Mutating a nanobody against ferrous iron transport protein A

The target is ferrous iron transport protein A from Methermicoccus shengliensis: MGRRRGHCRGAIALCDGRAGSECVVVDIEGDEAIRRRLYEMGFTPSSVVRVIASLGEGSVLVEVRGSRVGLSGSIATSVRVRSVAE

The starting binder is a nanobody, numbered sequentially along its chain: QVQLQESGGGLVQAGGSLRLSCAASGSISSLDVMGWYRQAPGKQREFVAISWGGSEIYAGSVKGRFTISRDNAKNTVYLQMNSLEPEDTAVYYCNVYSNTRQYWGQGTQVTVSA

Predicted starting complex, target first:
Amino acid sequence: MGRRRGHCRGAIALCDGRAGSECVVVDIEGDEAIRRRLYEMGFTPSSVVRVIASLGEGSVLVEVRGSRVGLSGSIATSVRVRSVAE
Amino acid sequence: QVQLQESGGGLVQAGGSLRLSCAASGSISSLDVMGWYRQAPGKQREFVAISWGGSEIYAGSVKGRFTISRDNAKNTVYLQMNSLEPEDTAVYYCNVYSNTRQYWGQGTQVTVSA
Repeated sequence: MGRRRGHCRGAIALCDGRAGSECVVVDIEGDEAIRRRLYEMGFTPSSVVRVIASLGEGSVLVEVRGSRVGLSGSIATSVRVRSVAE
Repeated sequence: QVQLQESGGGLVQAGGSLRLSCAASGSISSLDVMGWYRQAPGKQREFVAISWGGSEIYAGSVKGRFTISRDNAKNTVYLQMNSLEPEDTAVYYCNVYSNTRQYWGQGTQVTVSA
């Protein structure tokens, strides 16, 4: 079985993040208005995002750059991340 | 380090009530996120309720029936569960997010009979 730690097998959506996981932002999908807003909240490439709670239907409460941000499922889907290996 | 111990689970008839408690050992701030998740047999763990910074968020399936509350002096979070239904049968887990770390309890069984 091939090892997958440290391997970016493709970005996943932040809406799929589990409570307790740590992720790194890869990209923001969506139009420029969505991207700009998410950048202003701290979701820029390489930013560390910690999932505090998975709230159902893709909604999440996360911590990014020391701030706690709640994202709806549709918005969380736009944030592409990769898991940080321990 | 934070250790969590749930209590208050048990067997109850549909329509009944239970109150779960989760006592935290170690340093807990009033700003920490505390909450409850549950896992029914053969299903994935699912969100129930969280409390943080004066806010409370509930899963839609429990809103209006369950109430989360905190006693910061005792480092304890509670889940008051009213109007219980058989579908609420699950192991209930306490969760705390503190200083960028997640902590989980061992779980307490809640069984709701028809």

All structures and effects described here come from computation, not from experiment.

1. Is the binder predicted to attach better after mutating leucine 31 to phenylalanine in CDR1 and threonine 100 to serine in CDR3? No, about as before. Position 31 keeps its hydrogen bond to the target's Arg68, made through the backbone that both residues share. Ser100 trades packing against the target's Arg50 for a hydrogen bond to Glu63. The starting design remains the running best.

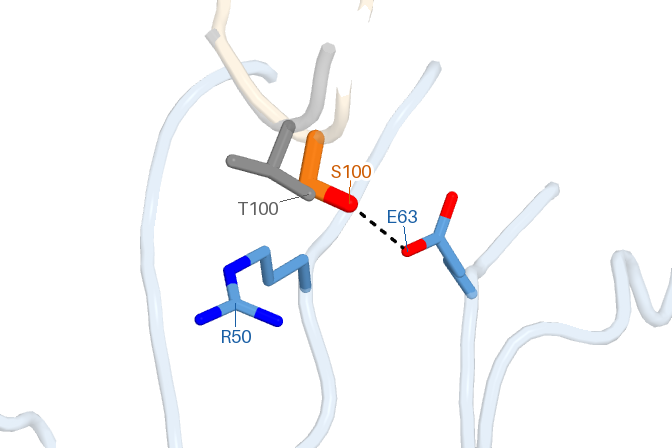
Threonine 100 to serine near the target's Arg50 and Glu63, with the old side chain gray, the new one orange and target residues blue. In every panel, a dashed line is a polar contact in that particular model; some don't hold up in repeat predictions, and the text doesn't count them.

2. If a mutant with leucine 31 to arginine and, in CDR2, isoleucine 50 to phenylalanine were made, would it lose grip? No, its predicted grip stays about the same. The larger Phe50 reaches the target's Leu55 as well as Ala53, and the binder's Asp32 gains a salt bridge with Arg68. But Arg31 loses the backbone bond to Arg68, and the binder's Gln102 sheds several contacts. Gains and losses seem to cancel, and neither mutation is kept.

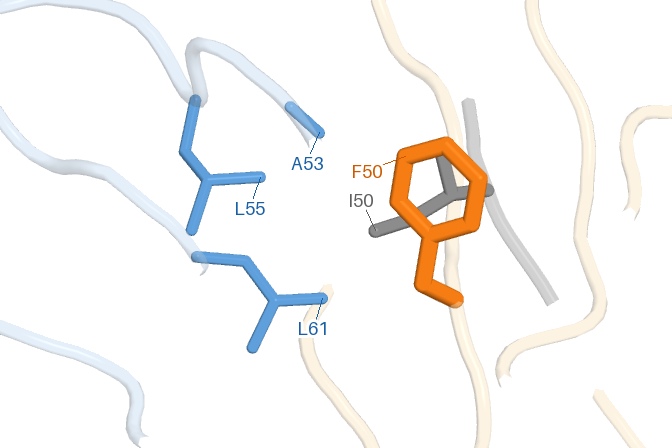
Isoleucine 50 to phenylalanine, with the target's Ala53, Leu55 and Leu61.

3. Do isoleucine 57 to methionine in CDR2 and glutamine 102 to histidine in CDR3 make a weaker binder? Not weaker; it is predicted to be far stronger. Ile57 only grazed the target's Leu55, whereas the longer, flexible Met57 lies against Leu55 and Gly70. His102 gives up glutamine's contacts with Ala19, Gly20 and Val51, but keeps the hydrogen bond to Ile52's backbone and packs against that residue. The binder's Ile50 and Trp52 gain contacts with Leu61 and Gly70 respectively, while its Tyr97 leaves Glu63. Better nonpolar packing may explain the gain, though neither mutation can be credited alone. Both enter the running best.

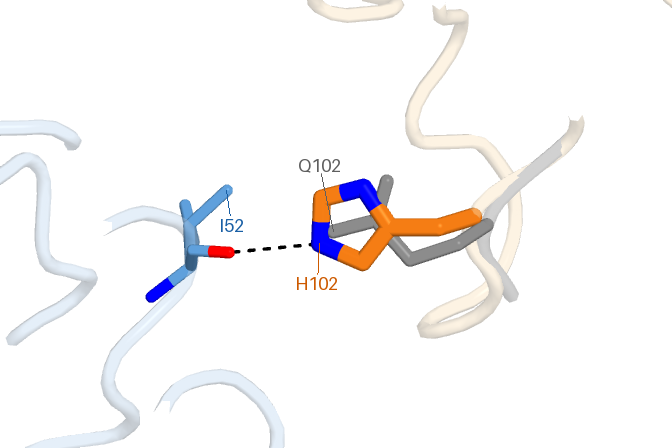
Glutamine 102 to histidine beside the target's Ile52, with the old binder overlaid on the new pose.

4. Would valine 33 to phenylalanine in CDR1 and tyrosine 97 to leucine in CDR3 tighten or loosen the grip? Loosen it greatly, the prediction says. In the running best, Val33 sits against the target's Leu61 and Arg68, and Tyr97 against Ile52. The mutant cannot be placed reliably on the target, so its contacts are unknown. A ring may be too bulky for valine's place.

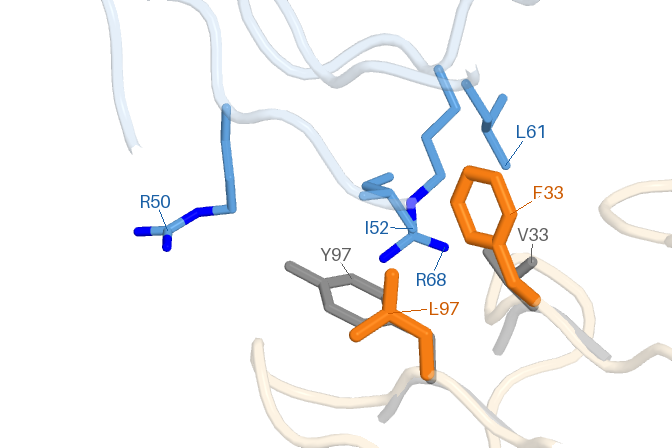
Valine 33 to phenylalanine and tyrosine 97 to leucine, overlaid on the earlier pose with the target's Arg50, Ile52, Leu61 and Arg68.

5. Suppose tyrosine 97 to aspartate and threonine 100 to aspartate were introduced. What would happen to binding? It is predicted to weaken sharply, with no dependable binding arrangement. Thr100 only brushed the target's Arg50, which might seem to invite an acid. But Asp97 replaces a ring that covered the target's Ile52 with a small, charged group, probably a poor match for that greasy surface.

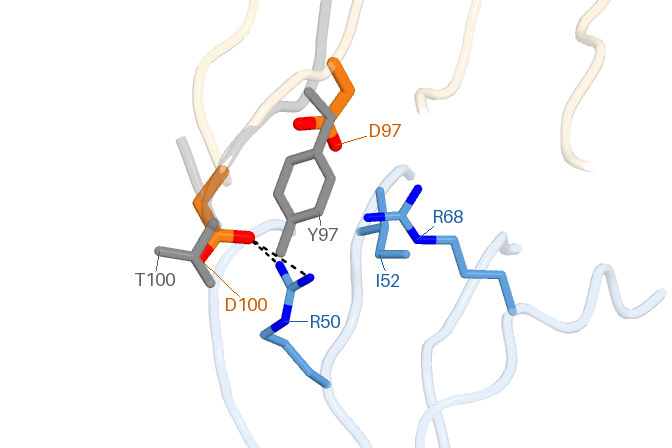
Tyrosine 97 and threonine 100 each changed to aspartate, with the target's Arg50, Ile52 and Arg68.

6. In what direction, if any, would tryptophan 52 to tyrosine in CDR2 and tyrosine 97 to phenylalanine move predicted binding? Steeply downward, and the model finds no convincing fit. The binder's Trp52 spans the target's Leu61, Arg68 and Gly70 and hydrogen-bonds to Arg68's backbone, a reach that tyrosine's smaller ring may not match. Position 97 loses its hydroxyl too, so the cause is unsettled.

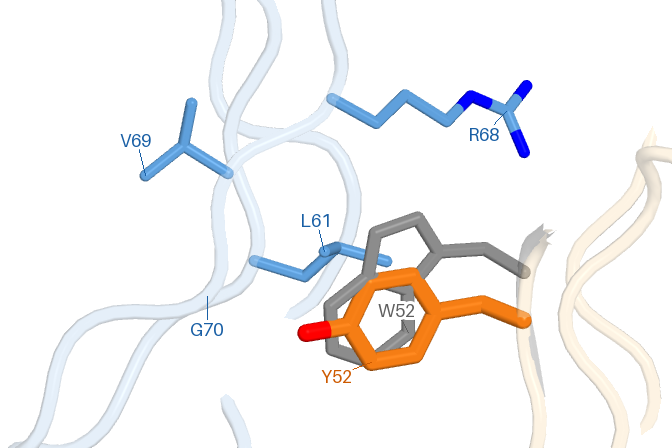
Tryptophan 52 to tyrosine, with the target's Leu61, Arg68, Val69 and Gly70.

7. Is the binder predicted to attach better after aspartate 32 to tyrosine and valine 33 to proline, both in CDR1? No, far less well. Tyr32 skims the target's Arg68 just as aspartate did, and Pro33 still meets Leu61 and Arg68, so the contacts do not explain the drop. Proline may strain the loop, or the lost negative charge near Arg68 may matter.

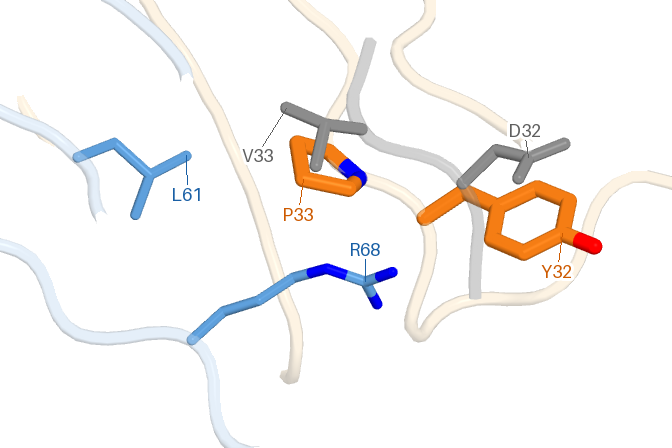
Aspartate 32 to tyrosine and valine 33 to proline, with the target's Leu61 and Arg68.

8. If a mutant with leucine 31 to isoleucine and histidine 102 to serine were made, would it lose grip? Yes, its predicted grip loosens greatly. Ile31 drops the backbone bond to the target's Arg68, and Ser102 neither bonds to nor packs against Ile52, probably because it is too short. The binder's Val33 and Ile50 also lose contacts, and a new salt bridge from its Asp32 to Arg68 does not compensate.

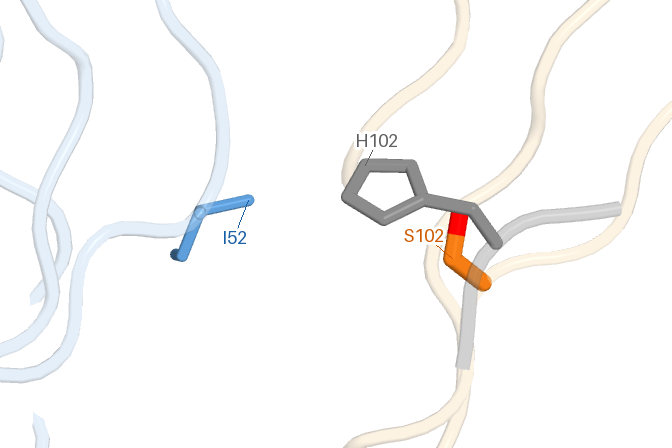
Histidine 102 to serine, with the target's Ile52.

9. Do valine 33 to isoleucine and tryptophan 52 to methionine make a weaker binder? Yes, far weaker in the prediction, which yields no trustworthy complex. Both original residues rest on the target's Leu61 and Arg68. The replacements are still hydrophobic, but methionine lacks tryptophan's broad face and ring NH, and isoleucine adds bulk. Shape appears to matter here as well as greasiness.

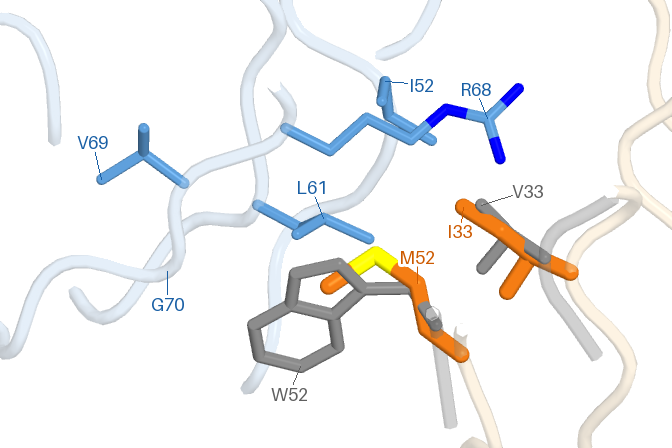
Valine 33 to isoleucine and tryptophan 52 to methionine, with the target's Ile52, Leu61, Arg68, Val69 and Gly70.

10. Would tyrosine 97 to leucine and threonine 100 to tyrosine tighten or loosen the grip? Loosen it, according to the model. Leu97 touches the target's Ile52 and Ala53, Tyr100 settles on Gly20 and Ile52 instead of near Arg50, and the binder's Met57 gains Leu71. However, the binder's His102 loses its hydrogen bond to Ile52's backbone, while Val33 leaves Arg68 and Ile50 leaves Leu61. The new packing seems to displace more useful contacts.

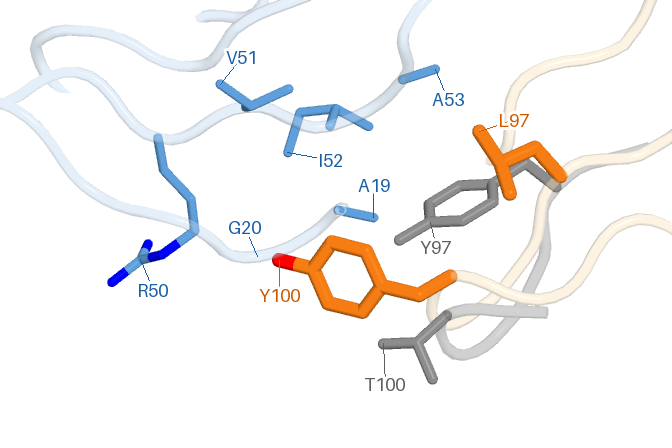
Tyrosine 97 to leucine and threonine 100 to tyrosine near the target's Gly20, Arg50, Ile52 and Ala53, with the old binder overlaid on the new pose.

11. Suppose valine 33 to arginine and methionine 57 to arginine were introduced. What would happen to binding? It is expected to weaken severely, and no credible placement emerges. Val33 lay against the target's Leu61 and Arg68, and Met57 against Leu55 and Gly70. Positive charges probably suit these largely nonpolar spots poorly, and Arg33 could also be repelled by Arg68.

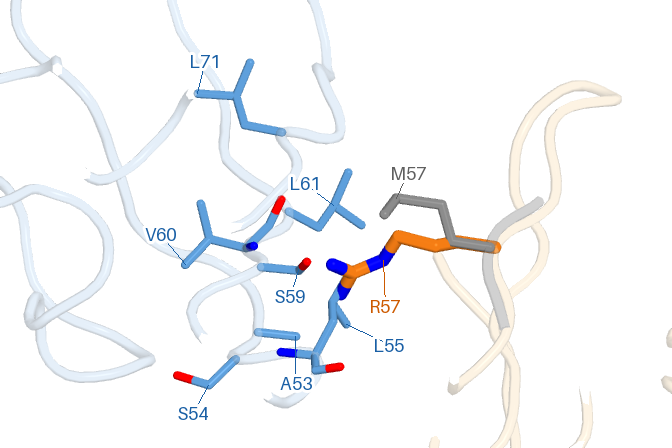
Methionine 57 to arginine, overlaid on the earlier pose with target residues including Ala53, Leu55, Leu61 and Leu71.

12. In what direction, if any, would leucine 31 to valine and valine 33 to threonine move predicted binding? Downward. Val31 retains the backbone bond to the target's Arg68. Thr33, shaped much like valine, still packs against Leu61 but now hydrogen-bonds to Arg68 instead of packing on it, and the binder's Tyr97 gains contact with Arg68. The cost is not obvious from these contacts; the new bond may not repay stripping water from a hydroxyl.

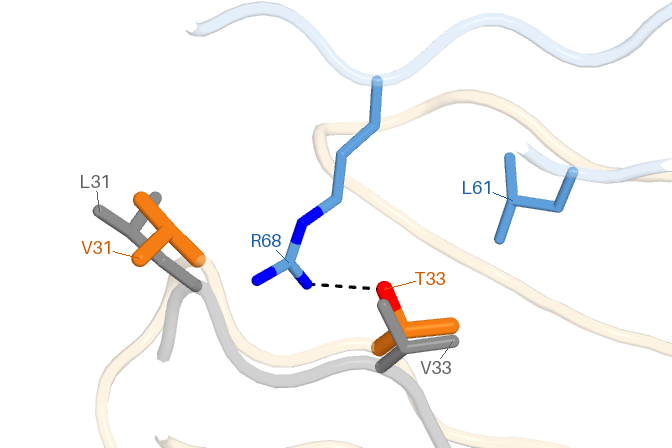
Leucine 31 to valine and valine 33 to threonine, with the target's Leu61 and Arg68.

13. Is the binder predicted to attach better after valine 33 to tryptophan and threonine 100 to glutamate? No, much less well, and its position becomes uncertain. Tryptophan probably overfills valine's space beside the target's Leu61 and Arg68. Glu100 might pair with the target's Arg50, which threonine scarcely reached, but there is no reliable structure to show it.

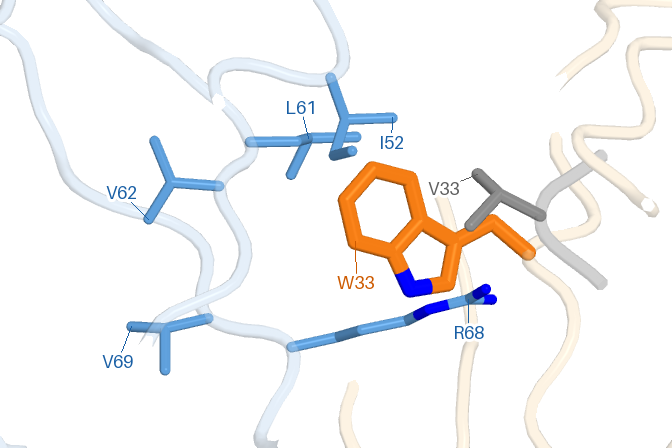
Valine 33 to tryptophan, with the target's Ile52, Leu61, Val62, Arg68 and Val69.

14. If a mutant with threonine 100 to tyrosine and histidine 102 to tyrosine were made, would it lose grip? No, its predicted grip tightens. Tyr100 packs against the target's Arg50, turning a glancing touch into a fuller contact. Tyr102 keeps histidine's packing and backbone bond at Ile52, and adds both kinds of contact at Gly20. Tyr100 sat elsewhere in mutant 10, so its value may depend on its neighbors. Both tyrosines join the running best.

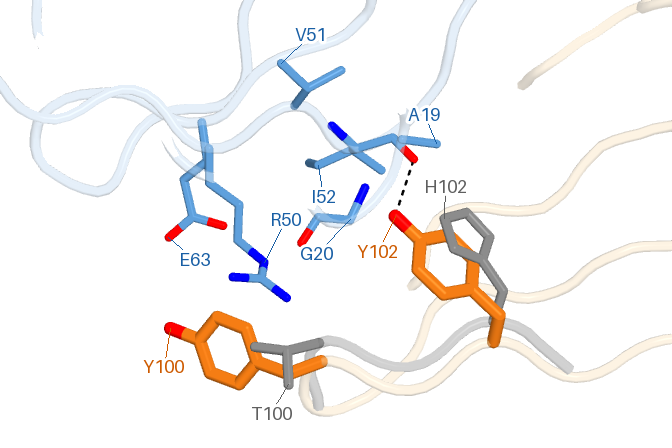
Threonine 100 and histidine 102 each changed to tyrosine, with target residues including Gly20, Arg50 and Ile52.

15. Do tyrosine 97 to leucine and tyrosine 100 to phenylalanine make a weaker binder? Yes, a much weaker one is predicted, with no well-defined docking. The mutations remove the ring resting on the target's Ile52 and the hydroxyl from the ring against Arg50. Every mutant carrying Leu97 has fallen behind, which casts suspicion on it, although it never appears alone.

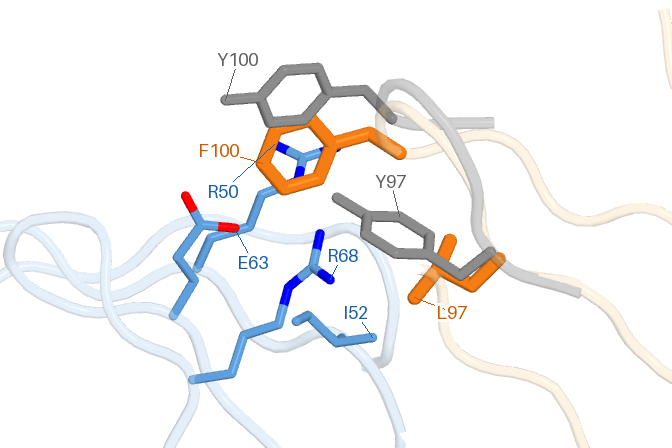
Tyrosine 97 to leucine and tyrosine 100 to phenylalanine, overlaid on the earlier pose with the target's Arg50, Ile52, Glu63 and Arg68.

16. Would leucine 31 to tryptophan and tyrosine 102 to serine tighten or loosen the grip? Loosen it considerably, in the prediction. Trp31 preserves the backbone bond to the target's Arg68, but Ser102 loses all of tyrosine's packing and hydrogen bonding at Gly20 and Ile52. The binder's Trp52 picks up a bond to Arg68's backbone, to little avail. As in mutant 8, the short serine is the likelier culprit.

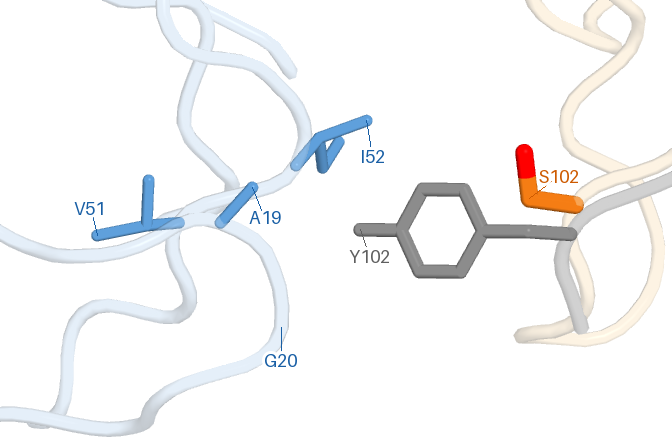
Tyrosine 102 to serine, with the target's Ala19, Gly20, Val51 and Ile52.

The best design overall is mutant 14, which carries isoleucine 57 to methionine, threonine 100 to tyrosine and glutamine 102 to tyrosine. It is predicted to bind far better than the starting design, with moderate confidence in the modelled interface.

Its sequence is: QVQLQESGGGLVQAGGSLRLSCAASGSISSLDVMGWYRQAPGKQREFVAISWGGSEMYAGSVKGRFTISRDNAKNTVYLQMNSLEPEDTAVYYCNVYSNYRYYWGQGTQVTVSA

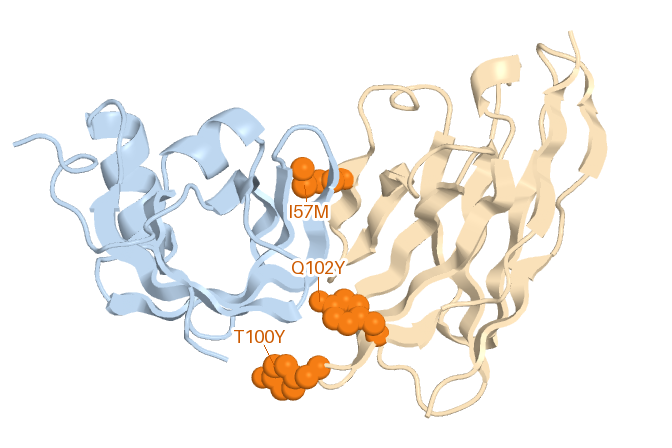
The whole final complex, with the target pale blue, the binder pale orange and side chains that differ from the start as orange spheres.

The predictions favor a binder that covers the target's exposed strands with well-fitted nonpolar and aromatic side chains. The target's Leu55, Leu61 and Gly70 are met by the binder's framework Phe47 and by Ile50, Trp52 and Met57. Beside Leu61 and Arg68, they favor a small, nonpolar valine at binder position 33 and a broad tryptophan at 52. Position 31 contributes through its backbone and tolerates some variation.

In CDR3, the predictions favor tyrosines: Tyr97 on the target's Ile52, Tyr100 on Arg50, and Tyr102 both packing against Gly20 and Ile52 and hydrogen-bonding to their backbones. They disfavor bulk, polarity or proline at 33, smaller residues at 52, replacing Tyr97, serine at 102, and new charges against the nonpolar patches. Because every mutation comes paired with another, these preferences are inferences from the pattern across mutants.